# Designing a minibinder against a Bacillales cupin

The binder covered a largely hydrophobic stretch of β-sheet on its target, a cupin from Bacillales, and paired with an exposed strand at the sheet's edge. All structures and outcomes here were computed rather than measured, so every effect on binding is a prediction.

Target sequence: MEIFKFNKNSGQKISKFNSDFIMSRIIQTTQAAHIGCMHLEKDGVVGYHRAVCPQLLLIVSGTGLVRGEQEEYVEVAAGDAVFWHKGEGHETRTENGLMAIVIESEELHPAIHII

Starting binder, 94 residues: GDEKLTIYVYIFQFEKDGKDVMVLAVKTVVYNKKTKKKKTKFTLFVFGFDDNGNADDDFYVFNYDYDDDDDSYEFTFDVGDEKFTALFYFDDNQ

Backbone model:
């Protein structure tokens, strides 16, 4: 399990064409990808299971606790991205709720796409 | 078949009327091997935030199709009764 940042401080400021926004590259793939939005309500749990393919979880709002193969939970919040390798056991929990985007594909390389 | 797909995901963050907005942009470039032409499709997920930094429970989804593969695109989308236009830059080669 690896944790990355996509908050404003981690992105690239773009000022071209009178624009004023922060851009973050997230992923590139030539494989099929599934992209969805997850709403996890207060006290919600996505119980421990193995990733069918590499998975990236982008926390949009709220806070949570995540783990990989290690039993230790890591705290995550809005602007954090969580990566799990193919076949990695993983779990997500929240006390107060969270909203996240889930990206799954056989070809995900977070070190290349998220910095 | 005759088509090659490349999928890119970007996040754009900006402020509009004192409110933070985040756009998750899914860019799909479709290359047709027979015609040697590219088409680009976008799905944009648009999230608004309150003054405390919490995302609104609802988000907006918009789809766009273009007959090219360029490094910038202009998008027009609605948030409630307001129409927004944004020009985003995409750096697919870094």
């Amino acid at each position: 399990m690896e944790i990355f940042k996509f908050n404003k401080n981690s992105g690239q400021k773009i000022s071209k064409f009178n624009s004023d926004f922060i851009m973050s590259r997230i992923i590139q793939t030539t494989q099929a990808a599934h992209i969805g939005c997850m709403h996890l309500e207060k006290d919600g749990v996505v119980g421990y299971h193995r990733a069918v393919c590499p998975q990236l979880l982008l926390i949009v709002s709220g806070t949570g606790l995540v783990r990989g193969e290690q039993e230790e939970y890591v705290e995550v919040a809005a602007g954090d991205a969580v990566f799990w390798h193919k076949g990695e056991g993983h779990e997500t929990r929240t006390e107060n709720g969270l909203m996240a985007i889930v990206i799954e594909s056989e070809e995900l390389h977070p070190a290349i796409h998220i910095i | 078949g005759d088509e090659k797909l490349t999928i890119y995901v970007y996040i754009f963050q900006f402020e509009k009327d004192g409110k933070d907005v985040m756009v998750l942009a899914v860019k799909t470039v479709v290359y047709n091997k027979k015609t040697k032409k590219k088409k680009t499709k976008f799905t944009l997920f648009v999230f608004g935030f309150d003054d405390n930094g919490n995302a609104d429970d609802d988000f907006y989804v918009f789809n766009y199709d273009y007959d090219d593969d360029d490094d910038s695109y202009e998008f027009t989308f609605d948030v409630g009764d307001e129409k927004f236009t944004a020009l985003f830059y995409f750096d697919d080669n870094q």

The binder's first strand made backbone hydrogen bonds along the target from Ile22 to Thr29, while its second and third strands covered target Ile35, Val60, Met99 and Ile101. Each trial mutated the template, meaning the best design so far. All mutations were in the binder.

## 1. L24M and D57Y

In the presence of L24M and D57Y, predicted binding appeared unaffected, and the template was kept. On the second strand, methionine rested against target Ile101 as leucine had, consistent with their similar size and hydrophobicity. Loop residue Asp57 had only grazed target His39 and Met99, and tyrosine found no lasting partner.

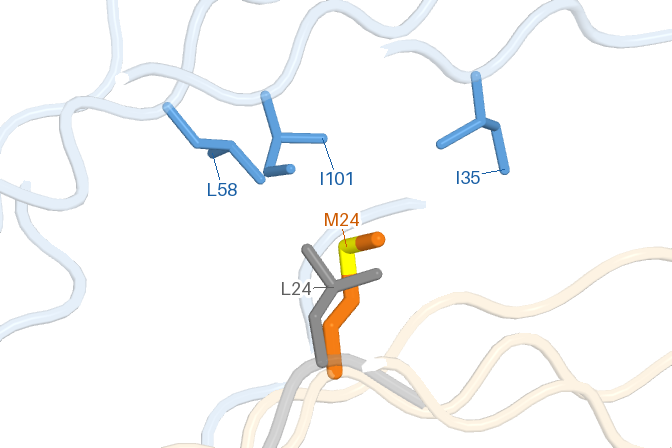
L24M near target Ile35, Leu58 and Ile101, with the old side chain gray, the new one orange and target residues blue. These views use one predicted model apiece and draw its polar contacts as dashes; some don't hold up in repeat predictions, and the text doesn't count them.

## 2. F59P, L87D and Y89E

Judged against the template, the F59P, L87D and Y89E variant's predicted hold was neither firmer nor looser, so nothing was carried forward. The loop proline only brushed target Cys37, where phenylalanine had packed. On the sixth strand, the acids gave up the hydrophobic contacts of Leu87 with target Phe17 and Tyr89 with target Ile14, suggesting that these were dispensable.

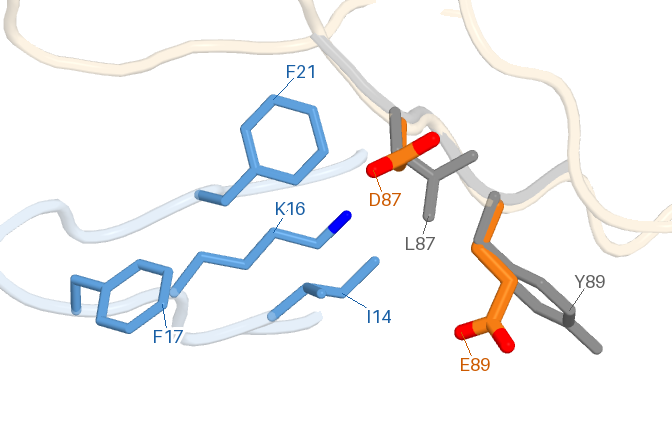
Y89E and L87D near target Ile14, Lys16, Phe17 and Phe21.

## 3. Y8Q and D56R

The binder bearing Y8Q and D56R was predicted to engage the target as tightly as the template, which stayed. On the first strand, glutamine kept tyrosine's packing against target Gln28 and added a hydrogen bond, as two amides can. Loop position 56 hardly reached target Met99 with either charge.

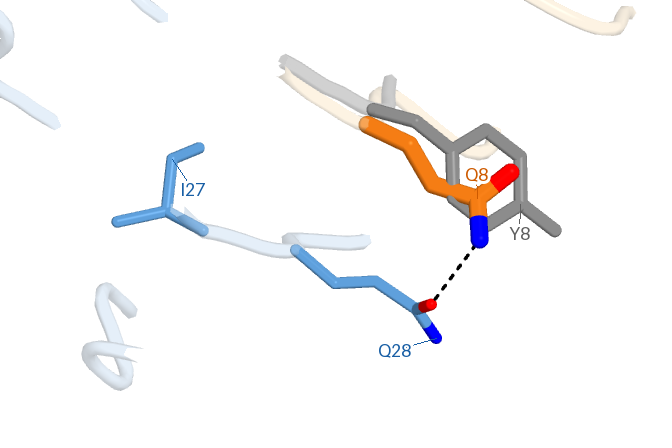
Y8Q beside target Ile27 and Gln28.

## 4. L5S, I7A and N93I

The predicted effect of L5S, I7A and N93I on binding was a reduction, and they were dropped. Alanine kept the first strand's backbone bond to target Thr29 but lost isoleucine's side-chain packing there, a possible cause. Position 5 stayed marginal, and a new contact between binder Ile93 and target Lys16 did not rescue the variant.

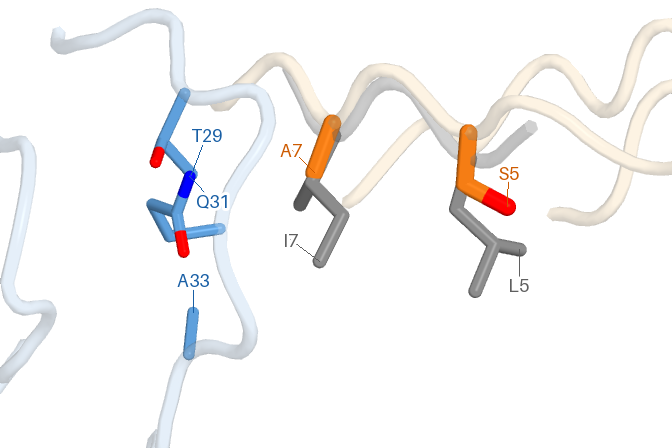
I7A and L5S near target Thr29, Gln31 and Ala33.

## 5. F59P, Y66H and A86E

The binder with F59P, Y66H and A86E was a stronger predicted hit and became the template. This time Pro59 settled against target Cys37, while positions 66 and 86 stayed off the interface. Binder Asp58 gained a hydrogen bond to target His39, and binder Phe45 and Tyr89 reached target Ile35 and Lys16, respectively. Proline may have stiffened the loop, but it had brought no gain alongside other mutations in trial 2, so the credit remained shared.

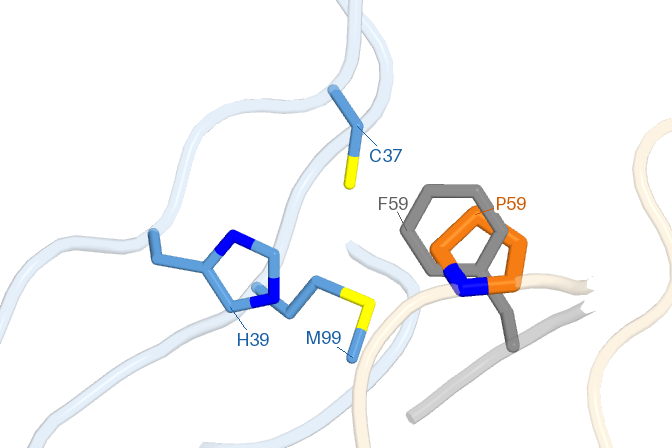
F59P near target Cys37, His39 and Met99.

## 6. F88W and Q94D

With F88W and Q94D, predicted binding appeared diminished, and neither was retained. Tryptophan lay against target Phe21 as phenylalanine had. At the binder's C-terminus, aspartate replaced glutamine's packing against target Arg25 with a salt bridge. The contacts did not explain the decline, although exposed salt bridges often gain little because both charges must shed water.

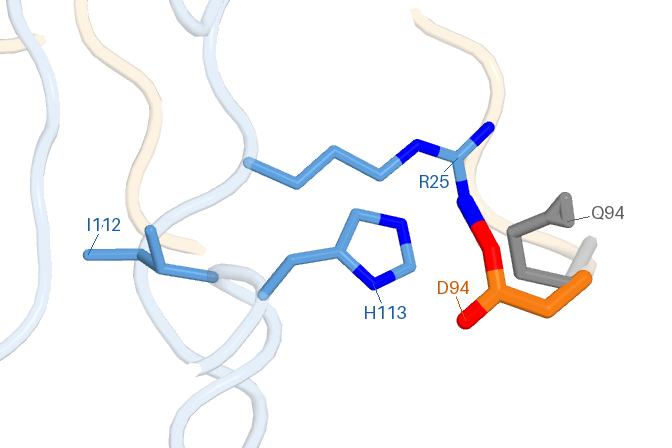
Q94D near target Arg25, Ile112 and His113.

## 7. F49Y and L87M

The F49Y and L87M variant's modelled hold was neither firmer nor looser than the template's, and it was set aside. On the third strand, tyrosine traded phenylalanine's packing against target Val60 for a hydrogen bond to that residue's backbone. Methionine preserved leucine's hydrophobic contact with target Phe17.

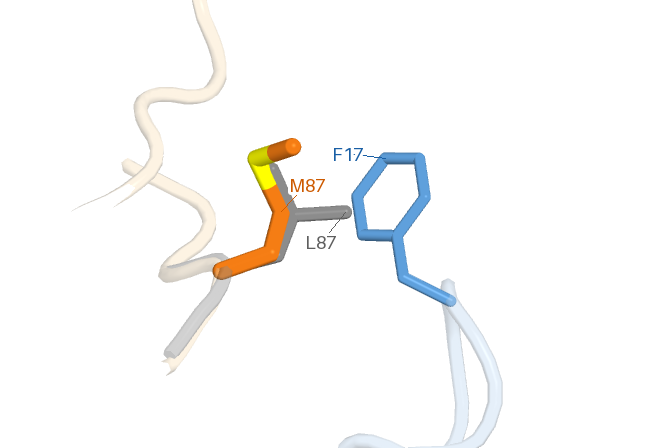
L87M beside target Phe17.

## 8. F47Q, G53P and D58N

The binder bearing F47Q, G53P and D58N was predicted to engage the target less tightly, so the template stood. Phe47 had spanned target Val60, Met99 and Ile101, whereas glutamine reached only Val60, and a polar amide probably suited this greasy patch poorly. Binder Asn58 kept the bond to target His39, but Pro53 lay clear of the target and binder Ala55 lost its backbone bond to target Ser61.

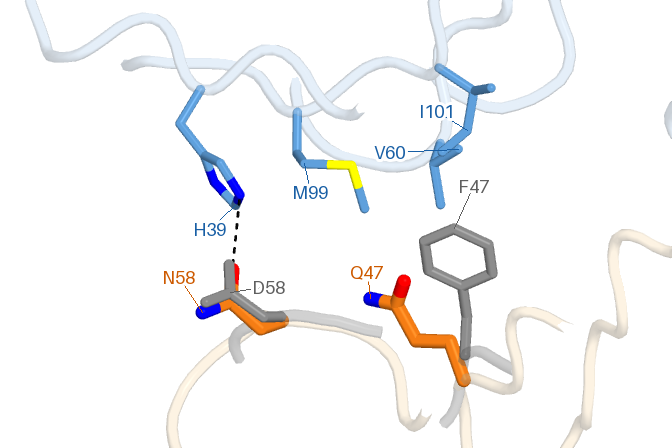
F47Q and D58N near target His39, Val60, Met99 and Ile101.

## 9. F47M, G48L and E82I

The computed effect of F47M, G48L and E82I was an improvement, and all three entered the template. Methionine, flexible and nonpolar, covered the same Val60, Met99 and Ile101 patch on the target as phenylalanine. Binder Met22 also reached target Phe6, and binder Pro59 reached target Met99. Leu48 and Ile82 made no steady contact across the interface but may have stabilized their strands; the contributions could not be separated.

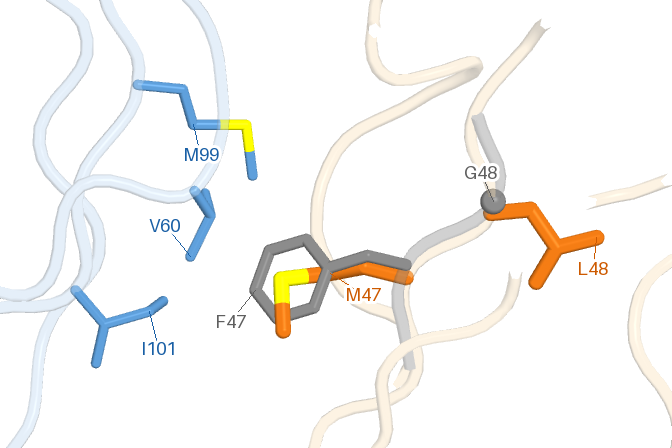
F47M and G48L near target Val60, Met99 and Ile101.

## 10. F49M and Q94W

The binder with F49M and Q94W was a stronger predicted hit and took over as the template. Gln94 had only skimmed the target, whereas tryptophan's broad ring lay against target Arg25, Ile26, Ile27, Gln28 and Ala111, a plausible source of the gain. Met49 largely withdrew from target Val60, and binder Met47 left target Met99. However, binder Ala55 formed a backbone bond with target Val60, and binder Asn54 met target Ser61 and bonded to the target's Gly62 backbone.

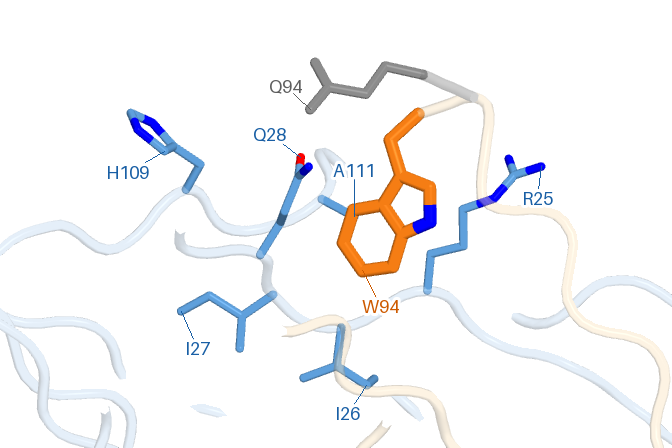
Q94W among target Arg25, Ile26, Ile27, Gln28, His109 and Ala111.

## 11. I7L, Y10L and M49R

In the presence of I7L, Y10L and M49R, predicted binding appeared unaffected, leaving the template in place. Leu7 kept isoleucine's contacts with target Thr29 and exchanged target Ala32 for Ala33. Leu10 retained tyrosine's contact with target Met23 but not Arg25. Arg49 brought a like charge near target Lys8, with no evident net cost.

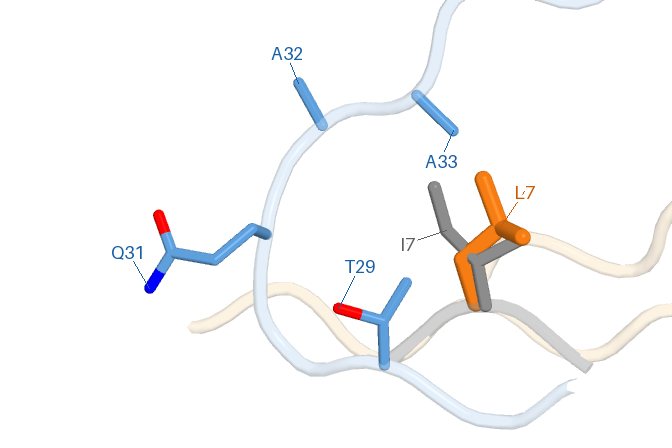
I7L near target Thr29, Gln31, Ala32 and Ala33.

## 12. Y8F, M47R and F88I

The Y8F, M47R and F88I variant's predicted hold was far looser than the template's, and it was discarded. Phe8 still lay against target Gln28. Arg47 met target Met99 but abandoned methionine's partners Val60 and Ile101, and binder Asn54 lost its contacts. Ile88 scarcely reached target Phe21. Charge on a hydrophobic patch and loss of aromatic packing could both have contributed.

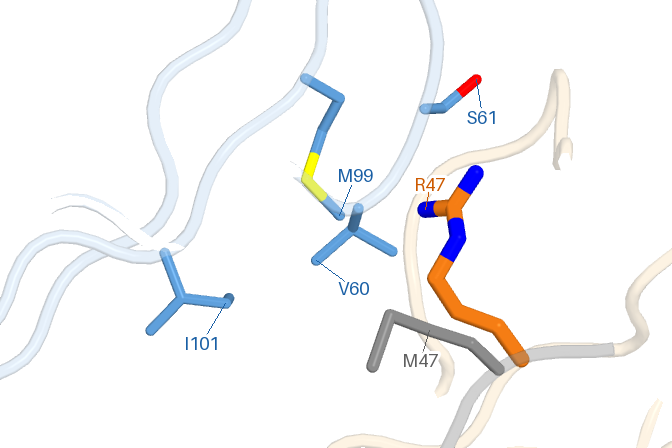
M47R near target Val60, Ser61, Met99 and Ile101.

## 13. I11L, L24Q and F88L

The binder bearing I11L, L24Q and F88L was predicted to engage the target far less tightly and was not kept. Each residue retained its target partners: Phe6, Ser24 and Ile26 for Leu11, Ile101 for Gln24, and Phe21 for Leu88. Those contacts did not explain so large a decline. Burying an amide against isoleucine may have been costly, and position 88 had again lost its ring.

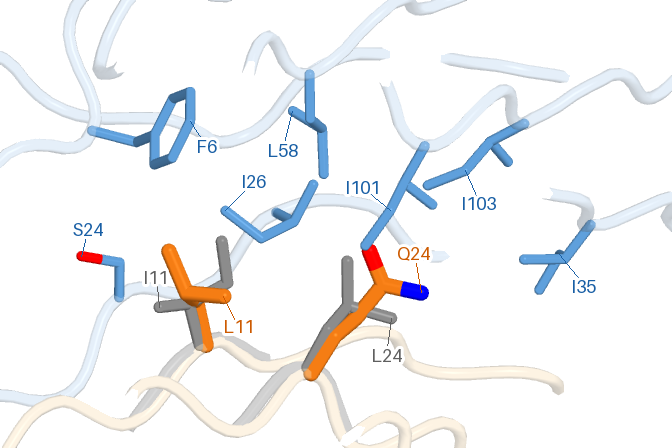
I11L and L24Q near target Phe6, Ser24, Ile26, Ile35, Ile101 and Ile103.

## 14. N54D, Y89F and W94Q

The predicted effect of N54D, Y89F and W94Q was a reduction, so the template remained. Asp54 preserved asparagine's contacts, and Phe89 extended from target Lys16 to Ile14, Phe17 and Phe21. Gln94, however, held none of tryptophan's partners, a loss that probably outweighed the added packing.

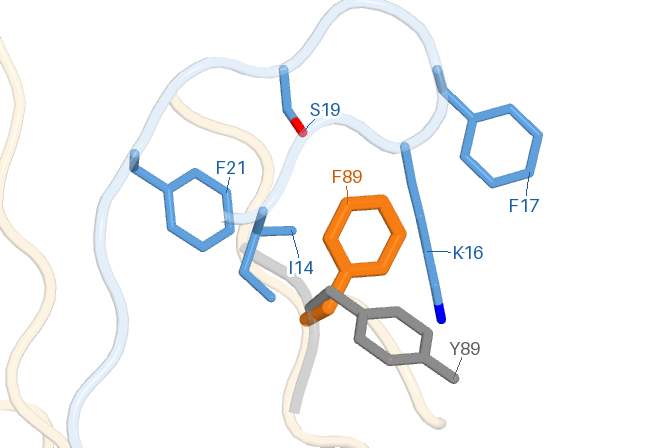
Y89F near target Ile14, Lys16, Phe17, Ser19 and Phe21.

## 15. Y8T and A55V

The binder with Y8T and A55V was a weaker predicted hit and was dropped. Threonine hydrogen-bonded to target Gln28 but, unlike the earlier glutamine, gave up the packing there. Val55 reached target Met99, yet its backbone bond shifted from target Val60 to Ser61, and binder Met47 lost target Ile101. The branched side chain may have displaced the loop.

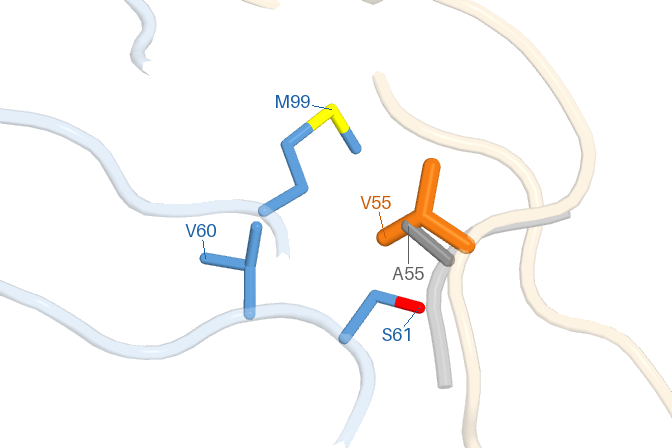
A55V near target Val60, Ser61 and Met99.

## 16. I7T, Q13W and W94Q

With I7T, Q13W and W94Q, predicted binding appeared diminished, and none was carried forward. Thr7 kept its backbone bond but lost packing against target Thr29 and Ala32. Trp13 added contact with target Asn7 and Ile22 while forfeiting glutamine's hydrogen bond to the target's Phe6 backbone. Gln94 retained only target Arg25. Any of these losses could have mattered.

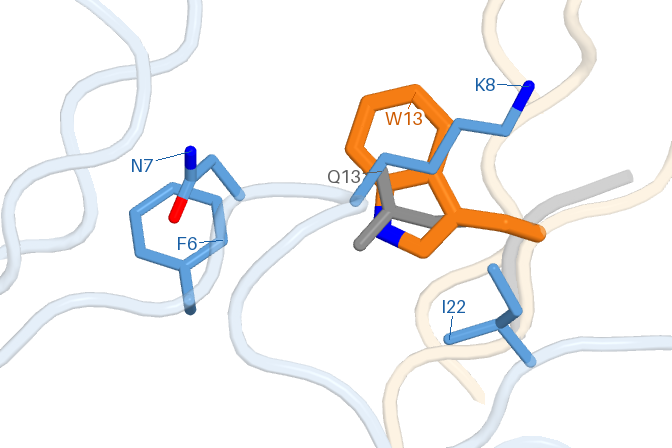
Q13W near target Phe6, Asn7, Lys8 and Ile22.

## 17. L5Q, I7Y and Q13D

The L5Q, I7Y and Q13D variant's modelled hold was looser, and the template was kept. Position 5 remained peripheral, while Tyr7 spread onto target Gln31 and Ala33. Asp13 stayed against target Lys8 but lost the bond to the target's Phe6 backbone, perhaps because aspartate is shorter than glutamine and lacks its hydrogen-bond donor.

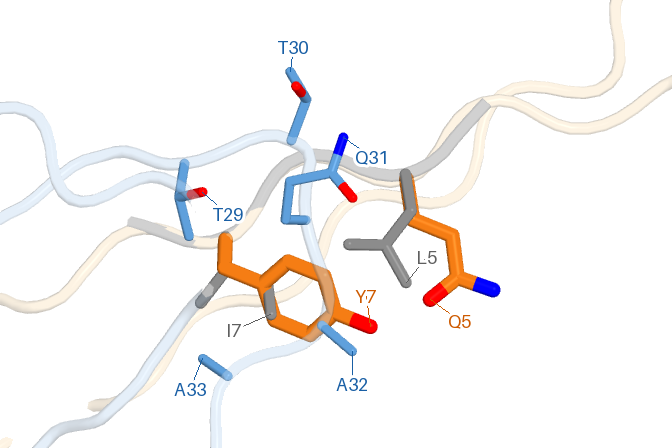
I7Y and L5Q near target Thr29, Thr30, Gln31, Ala32 and Ala33.

## 18. Q13A, V26Q and A55E

The binder bearing Q13A, V26Q and A55E was predicted to engage the target far less tightly and was discarded. Ala13 lost the hydrogen bond to target Phe6, and Gln26 put a polar group against target Ile35 where valine had been. Glu55 lost alanine's packing and backbone bond with target Val60. Several poor matches had probably added up.

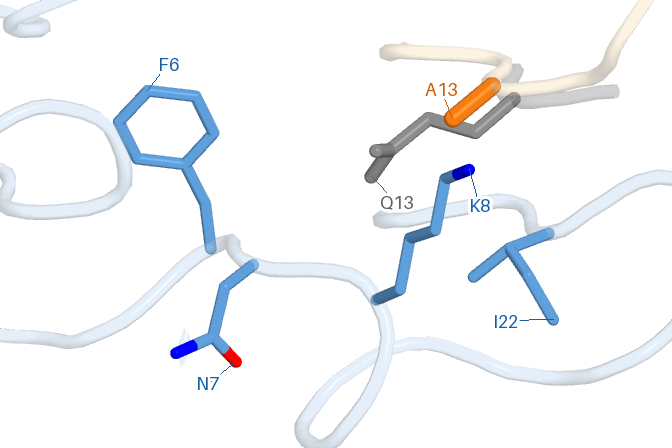
Q13A near target Phe6, Asn7, Lys8 and Ile22.

## 19. V9I and D57F

The computed effect of V9I and D57F was a reduction, and neither was adopted. Isoleucine kept valine's contacts with target Ile26, Ile27 and Ile103 and added Ile35. Phe57, like aspartate, only brushed target Met99. The contacts gave no clear explanation, though crowding at position 9 or an exposed ring at 57 was possible.

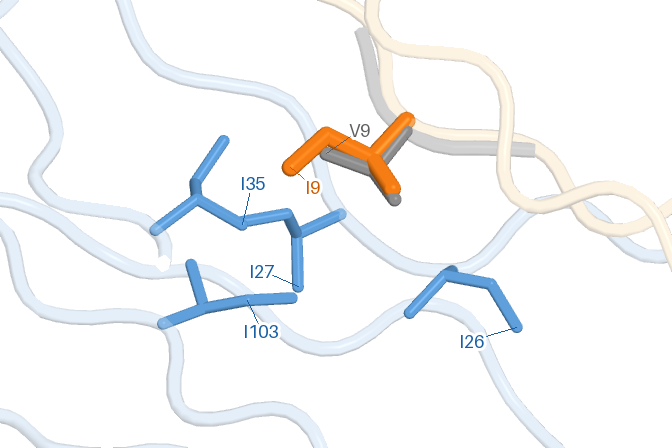
V9I among target Ile26, Ile27, Ile35 and Ile103.

## What the target wanted from a binder

The best design came from trial 10 and carried F47M, G48L, F49M, F59P, Y66H, E82I, A86E and Q94W. Its interface was modelled with confidence, and its predicted binding was far better than the starting binder's.

Final binder: GDEKLTIYVYIFQFEKDGKDVMVLAVKTVVYNKKTKKKKTKFTLFVMLMDDNGNADDDPYVFNYDHDDDDDSYEFTFDVGDIKFTELFYFDDNW

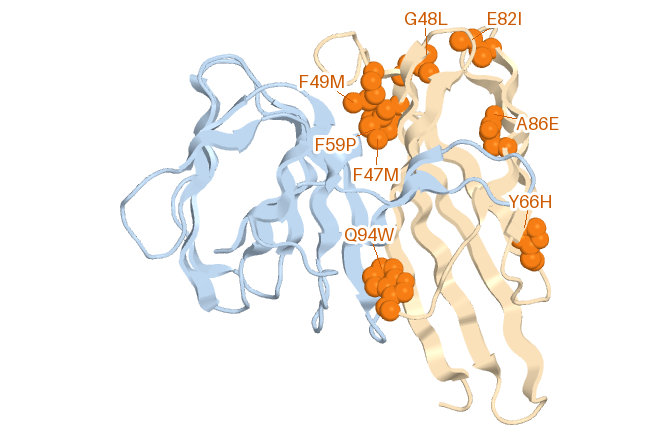
The final complex, with the target pale blue, the binder pale orange and side chains that differ from the start as orange spheres.

The predictions favored a first strand paired with the target's edge, with isoleucine or leucine at binder position 7, Val9 and Ile11 as hydrophobic anchors, and Gln13 bonding to target Phe6. They favored nonpolar side chains at binder positions 24, 26 and 47 over target Ile35, Val60 and Ile101. Binder Ala55 and Pro59 suited the adjoining loop, Phe88 suited target Phe21, and Trp94 covered the target from Arg25 to Gln28.

Binder positions 49 and 87 tolerated varied chemistry. The changes to avoid were polar or charged residues over the hydrophobic sheet, larger residues at 55, and replacement of Gln13, Phe88 or Trp94, though each was tested only alongside other mutations. An extra contact or salt bridge did not reliably improve predicted binding.